# Side-chain swaps in a minibinder against a HicA family toxin

The target is a HicA family toxin from a type II toxin-antitoxin system: MRLPPELRSITVRELCAALERDGFVLDRQRGSHRVYYNPQDKRRVVIPYHRPGATLPYGTLKGIISDLGWTEEDFKRLKLL

The starting design is a 94-residue helical minibinder: MKERLSVEEAEELLKAEFRSLRRRARNDELTEEELFAEVDRLAEEAAEYIESSGLSEQEAEELEDRFLRIIARRFLAILNVMEEQREERERRRQ

In silico complex, binder last:
């Protein structure tokens, strides 16, 4: 899926907030990484978090979103759009 | 004397490091603390490789993207292996 252009400007911090809105909890934070876990469906993701005010490279962001299974409807629901 | 790795060699070295970590995790030879420390070290080494490569800003961003994707996916896979092992040990204790 090609990401809406507006998503390229979201920060890592905003992505993590969206994860929490989607039912993920911060499972671990060590060093430069956060691990988020959704106990409802057992999805787990790893987020680089050493620069939470920065954006992620496009392919990295797209890969994370693909692994999460988020669609354009989810972007609106999760306040990323 | 150490020659500079090509991008492909650096990428393969990074993948090989994760193969080693995964093997150690499967063999119960890796703690979570060690995994996180190794991932941080590998991410820093990847950043240093990019910084020393003389790449344009765009080329550096593209290479950062490649390395971060490898790290994110391989790290998650190893965490899942370790979580499954922890769950299996818990079942055996019960």

The site centres on target strands carrying R28, R30, H33, V35, R44, V45, V46 and P48, with G31 and S32 in a loop. Beside them, P57 leads into a helix bearing G59, T60 and D67. The binder's second helix faces the stretch from R28 to V35, while its third runs from P57 across the strands.

Every structure and effect described here is computed, not measured. Each round is compared with the parent, the best design up to that point, and swaps always refer to the binder.

## Round 1: F36H and D40E

With F36H and D40E in the second helix, the design scores far below the parent. Binder F36 had rested on the target's R28, R30 and V35, while D40 hydrogen-bonded to the target's H33 and S32 backbone. The variant has no reliable placement on the target. A more polar ring or an overlong acid could each be responsible.

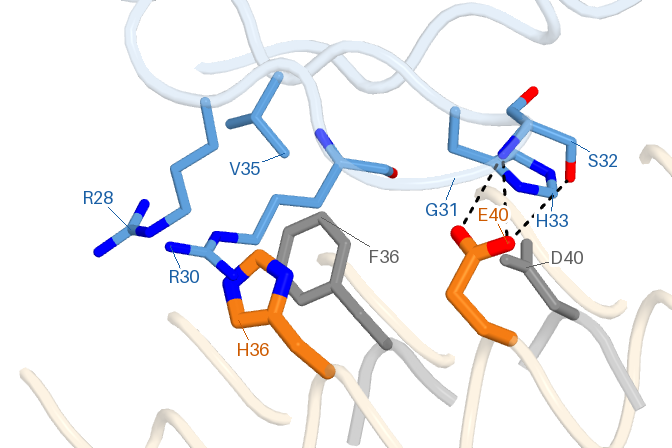
D40E and F36H beside target R28, R30, G31, S32, H33 and V35, with old side chains gray, new ones orange and target residues blue. Throughout, dashed lines are the polar contacts of just the one model drawn; a bond that most other predictions lack is treated as absent in the text.

## Round 2: R69N and R73L

The third-helix pair R69N and R73L is predicted to be very harmful. In the parent, R69 lies against target G59 and T60, and R73 forms a salt bridge with target D67. Leucine cannot replace that charge pair, but without a trustworthy model of the complex, neither swap can be singled out.

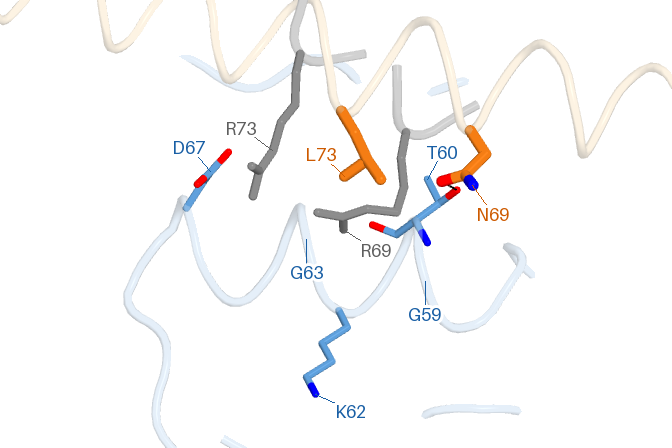
R69N and R73L with target G59, T60, K62, G63 and D67.

## Round 3: R69E and L76K

R69E together with L76K makes the modelled interface deteriorate sharply, and again no dependable binding mode emerges. Binder L76 had packed against target R44 and V46. Lysine there would put a positive charge beside an arginine and a hydrophobic side chain, a plausible liability, though the charge reversal at 69 may also contribute.

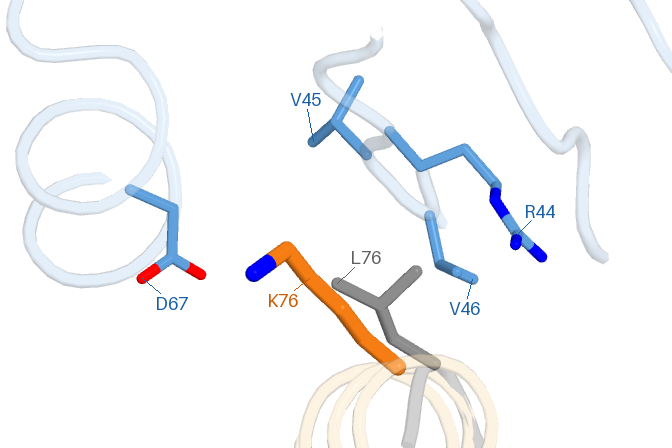
L76K with target R44, V45, V46 and D67.

## Round 4: R69Q

R69Q on its own scores above the parent and is carried forward. Glutamine lies against target G59 and T60 just as arginine did, so the contacts do not explain the gain. They do show that a neutral side chain can occupy this spot.

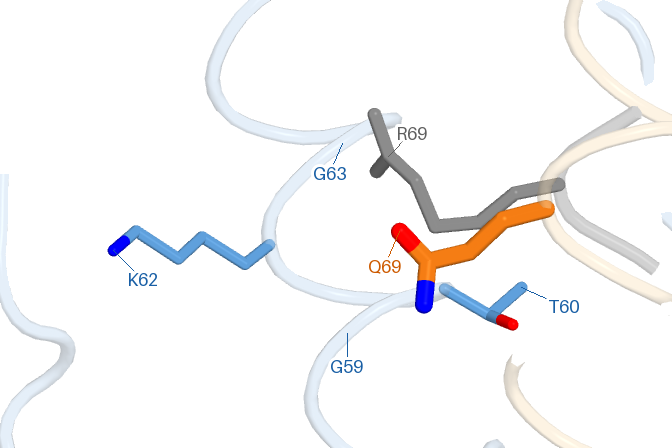
R69Q with target G59, T60, K62 and G63.

## Round 5: F75M

F75M, in the third helix, is predicted to diminish binding, and the parent stays. Methionine keeps the ring's contacts with target H33 and V46, but the surroundings shift. Binder D40 trades its hydrogen bond to target H33 for one to S32, while binder N80 and E83 lose their links to target R44 and R28. Those indirect losses may account for the cost.

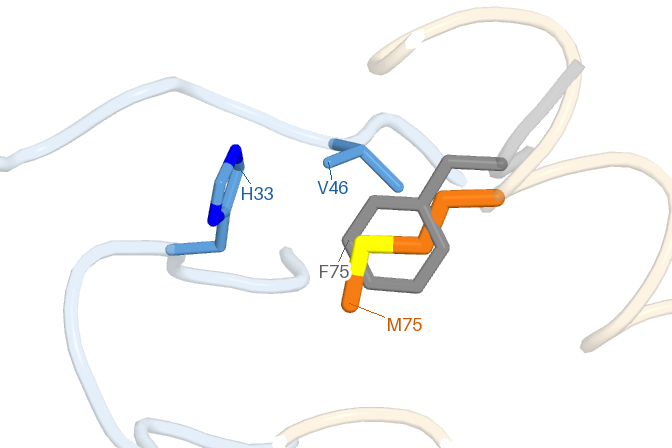
F75M with target H33 and V46.

## Round 6: F36D and L68V

Combining F36D with L68V gives a design that scores far below the parent. Aspartate gains a salt bridge to target R30 but gives up the ring's contact with V35. Valine at 68 only grazes target P48 and T60, where leucine had sat against P57 and T60. Binder D40 also loses target H33. One new charge pair apparently cannot offset thinner packing in both helices.

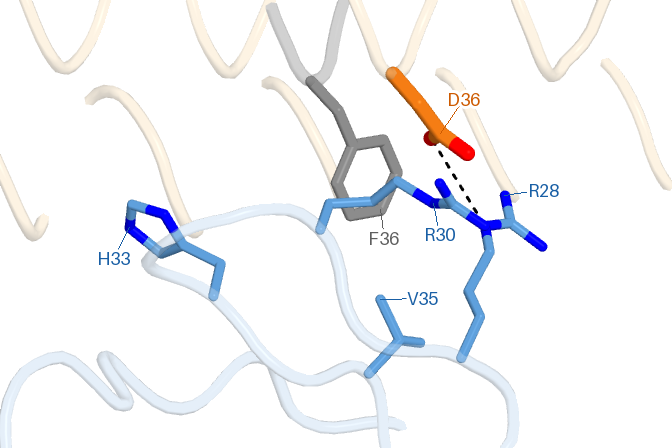
F36D with target R28, R30, H33 and V35.

## Round 7: E32V and L76V

After E32V and L76V, the modelled interface deteriorates greatly. Valine at binder position 32 still touches target R28 but cannot form the glutamate's salt bridges to R28 and R30. Valine at 76 retains target R44 and V46 and adds V45. Binder E33 picks up R30, yet N80 and E83 lose their polar links. Lost charge pairing is a likely contributor, although neither swap is tested alone.

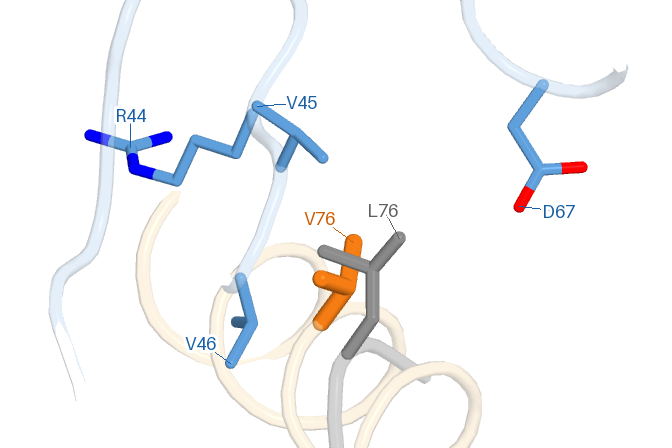
L76V with target R44, V45, V46 and D67.

## Round 8: E62D and A72T

E62D and A72T, both in the third helix, are predicted to boost binding, and both enter the parent. Position 62 makes no lasting target contact with either acid. Threonine at 72 reaches target P48, which alanine did not, and binder L68 now meets that proline too. Fuller packing around the proline ring is the natural inference, though a role for E62D cannot be excluded.

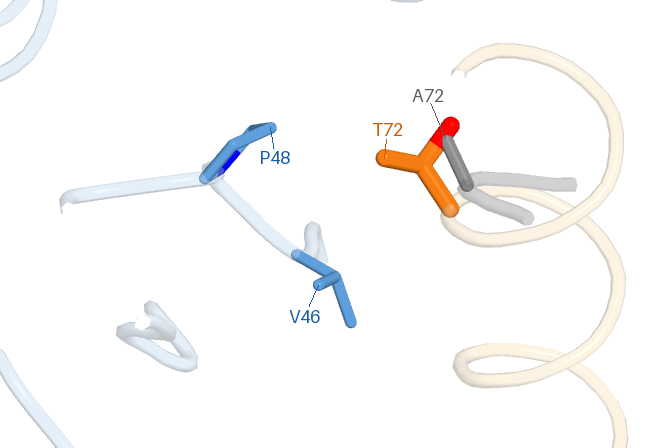
A72T with target V46 and P48.

## Round 9: F36V and E83R

The pairing of F36V and E83R is predicted to be strongly harmful. Valine merely brushes target R28 and R30 and no longer reaches V35. Arginine at 83 forfeits the salt bridge to target R28 and finds no stable partner, as one might expect for a like charge. The hydrogen bonds from binder D40 and N80 to target H33 and R44 also disappear.

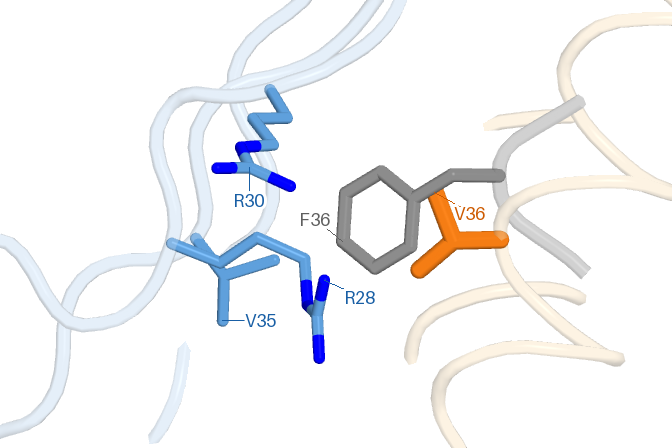
F36V with target R28, R30 and V35.

## Round 10: E8D

E8D scores level with the parent and is not kept. This first-helix position stays off the target with either side chain, so shortening the acid leaves the interface alone.

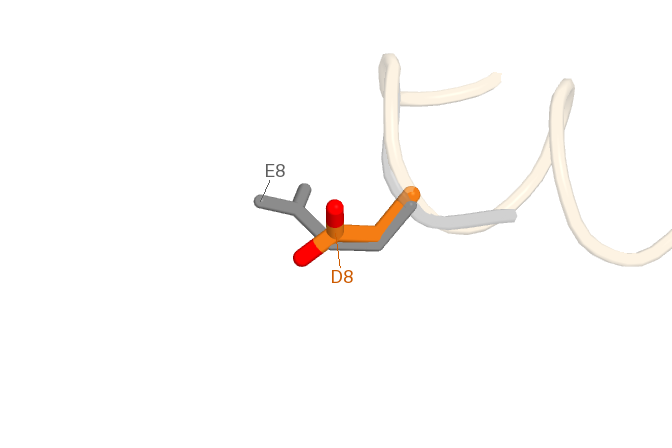
E8D, with no target residue near enough to be drawn.

## Round 11: E33D

In the second helix, E33D is predicted to be harmless, and the parent is retained. The glutamate only skims target R30, whereas aspartate forms a salt bridge with it. That bridge brings no evident benefit, perhaps because charge pairs at an exposed edge compete with water.

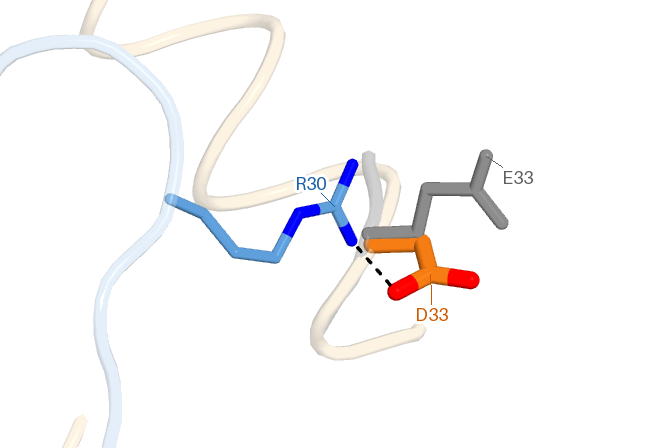
E33D with target R30.

## Round 12: E33D and F36Q

When E33D is joined by F36Q, the design scores below the parent. The aspartate pairs with target R28 and R30. Glutamine touches R30 and hydrogen-bonds to its backbone, but abandons R28 and V35, and binder D40 loses target H33. Since E33D alone changes little, F36Q is the likely cause. A broad hydrophobic ring seems to suit the valine and the arginines' aliphatic stems better than an amide does.

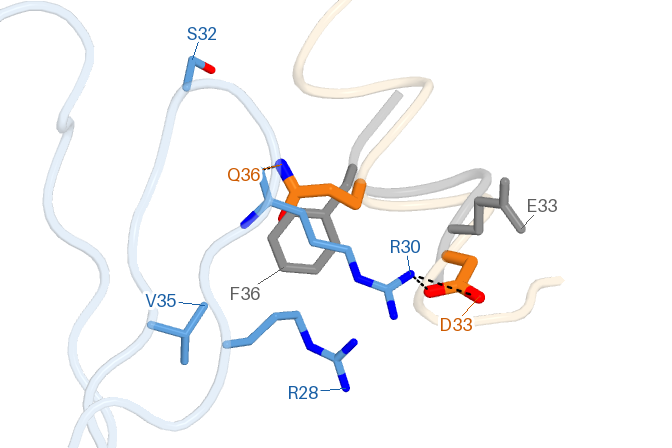
F36Q and E33D with target R28, R30, S32 and V35.

## Round 13: E33I and F75V

E33I with F75V leaves the modelled interface about as good as before, and neither is adopted. Isoleucine, like glutamate, hardly meets target R30. Valine at 75 keeps target V46 but loses H33, while binder F36 leaves R28 and contacts both H33 and V46. That rearrangement may compensate for the smaller side chain, so a ring at 75 is not indispensable, despite the methionine result.

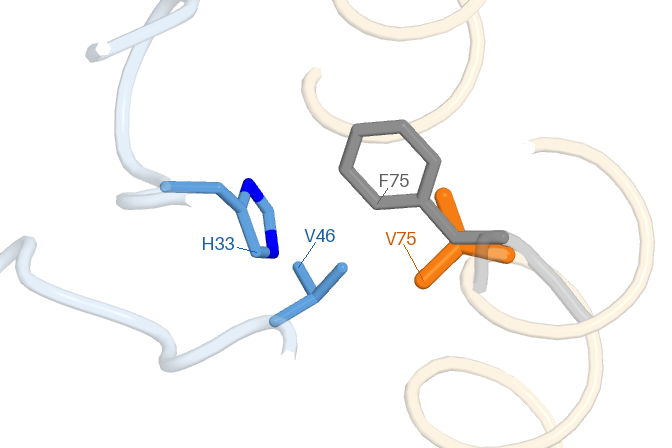
F75V with target H33 and V46.

## Round 14: E33R and L76F

Together, E33R and L76F are predicted to diminish binding greatly. Arginine at 33 loses even the slight contact with target R30 and adds positive charge near it. Phenylalanine touches target R44, V45 and V46 as leucine did, but binder T72 loses target P48 and N80 loses R44. The ring may be wedging the helix away, though repulsion at 33 is also possible.

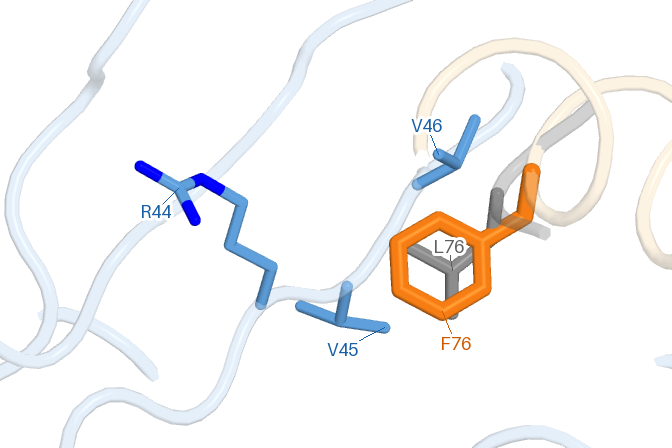
L76F with target R44, V45 and V46.

## Round 15: E33L

E33L scores much the same as the parent, which remains in place. Leucine makes the same glancing contact with target R30 as glutamate, suggesting that this position has little need of its negative charge.

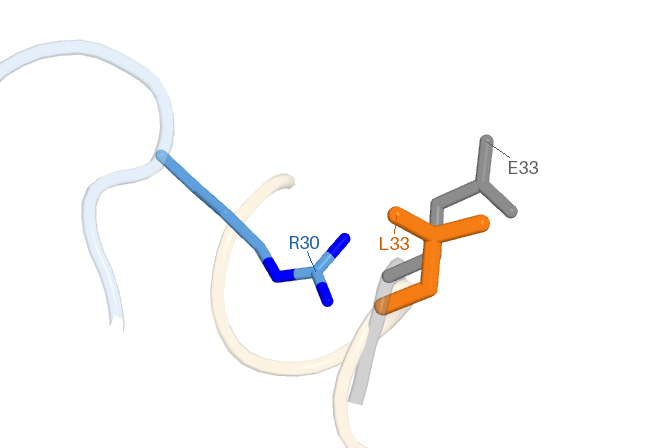
E33L with target R30.

## Round 16: D40L

With D40L, the modelled interface deteriorates, and the swap is dropped. Aspartate had hydrogen-bonded to the target's S32 backbone and H33, whereas leucine holds no stable contact. Its side chain cannot accept hydrogen bonds, which probably explains why it suits this polar turn poorly.

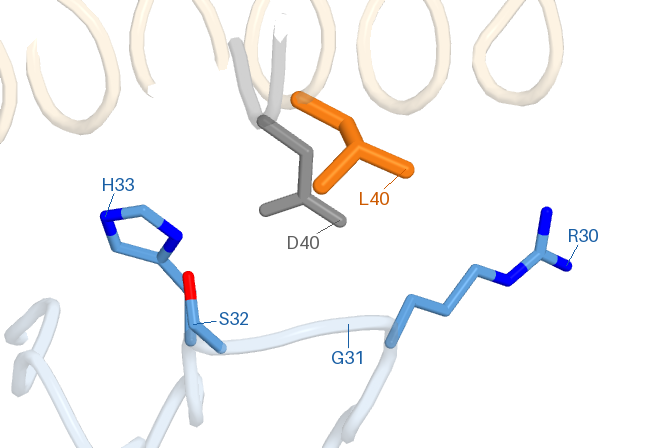
D40L with target R30, G31, S32 and H33.

## Round 17: A37D and E83L

A37D plus E83L is predicted to be helpful, and both are kept. Alanine at 37 had no lasting target contact, but aspartate forms a salt bridge with target R30, against which binder E33 now also rests. Leucine at 83 exchanges the salt bridge to target R28 for packing against R28 and R44. Binder N80 loses its hydrogen bond to R44, and L76 loses target V45. Either the new charge pair or the nonpolar cover on the arginines could supply the gain.

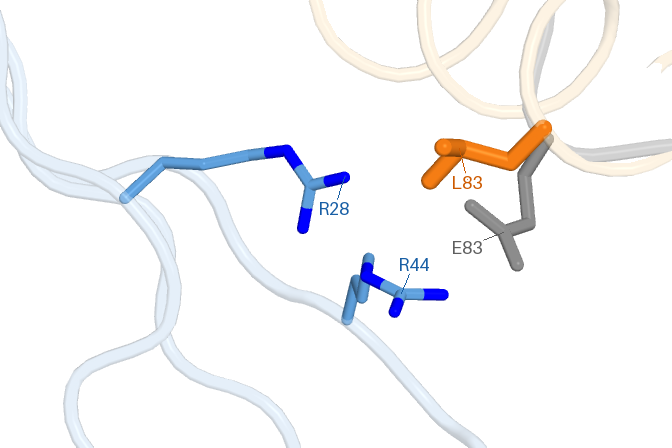
E83L with target R28 and R44.

## The resulting design

The best design carries A37D, E62D, R69Q, A72T and E83L. It scores far above the start and has a confidently predicted interface.

Its sequence is: MKERLSVEEAEELLKAEFRSLRRRARNDELTEEELFDEVDRLAEEAAEYIESSGLSEQEAEDLEDRFLQIITRRFLAILNVMLEQREERERRRQ

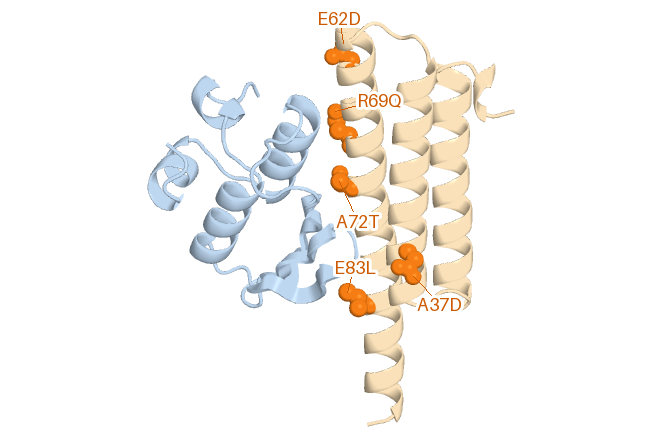
The whole final complex, with the target pale blue, the binder pale orange and side chains that differ from the start as orange spheres.

## What this target wants from a binder

The predictions favor a hydrophobic centre edged with acids. On the binder's second helix, that means phenylalanine at 36 over target R28, R30 and V35, and aspartate at 40 for the target's S32 backbone and H33. Binder E32 and D37 pair with target R28 and R30, while position 33 tolerates acidic or aliphatic residues.

On the third helix, the predictions favor glutamine over arginine at 69. The best model has L68 and T72 around target P48, with F75, L76, L79 and L83 covering the strands. Binder D65 hydrogen-bonds to target G59 and T60, and R73 pairs with target D67, though D65 and L79 are never varied and R73 never alone.

The models argue against smaller or polar residues at 36, leucine at 40 and methionine at 75. On weaker evidence from paired swaps, they also disfavor replacing L76 or placing positive charges beside the target's arginines. An extra salt bridge is no guarantee of a predicted gain, especially when packing is given up to make it.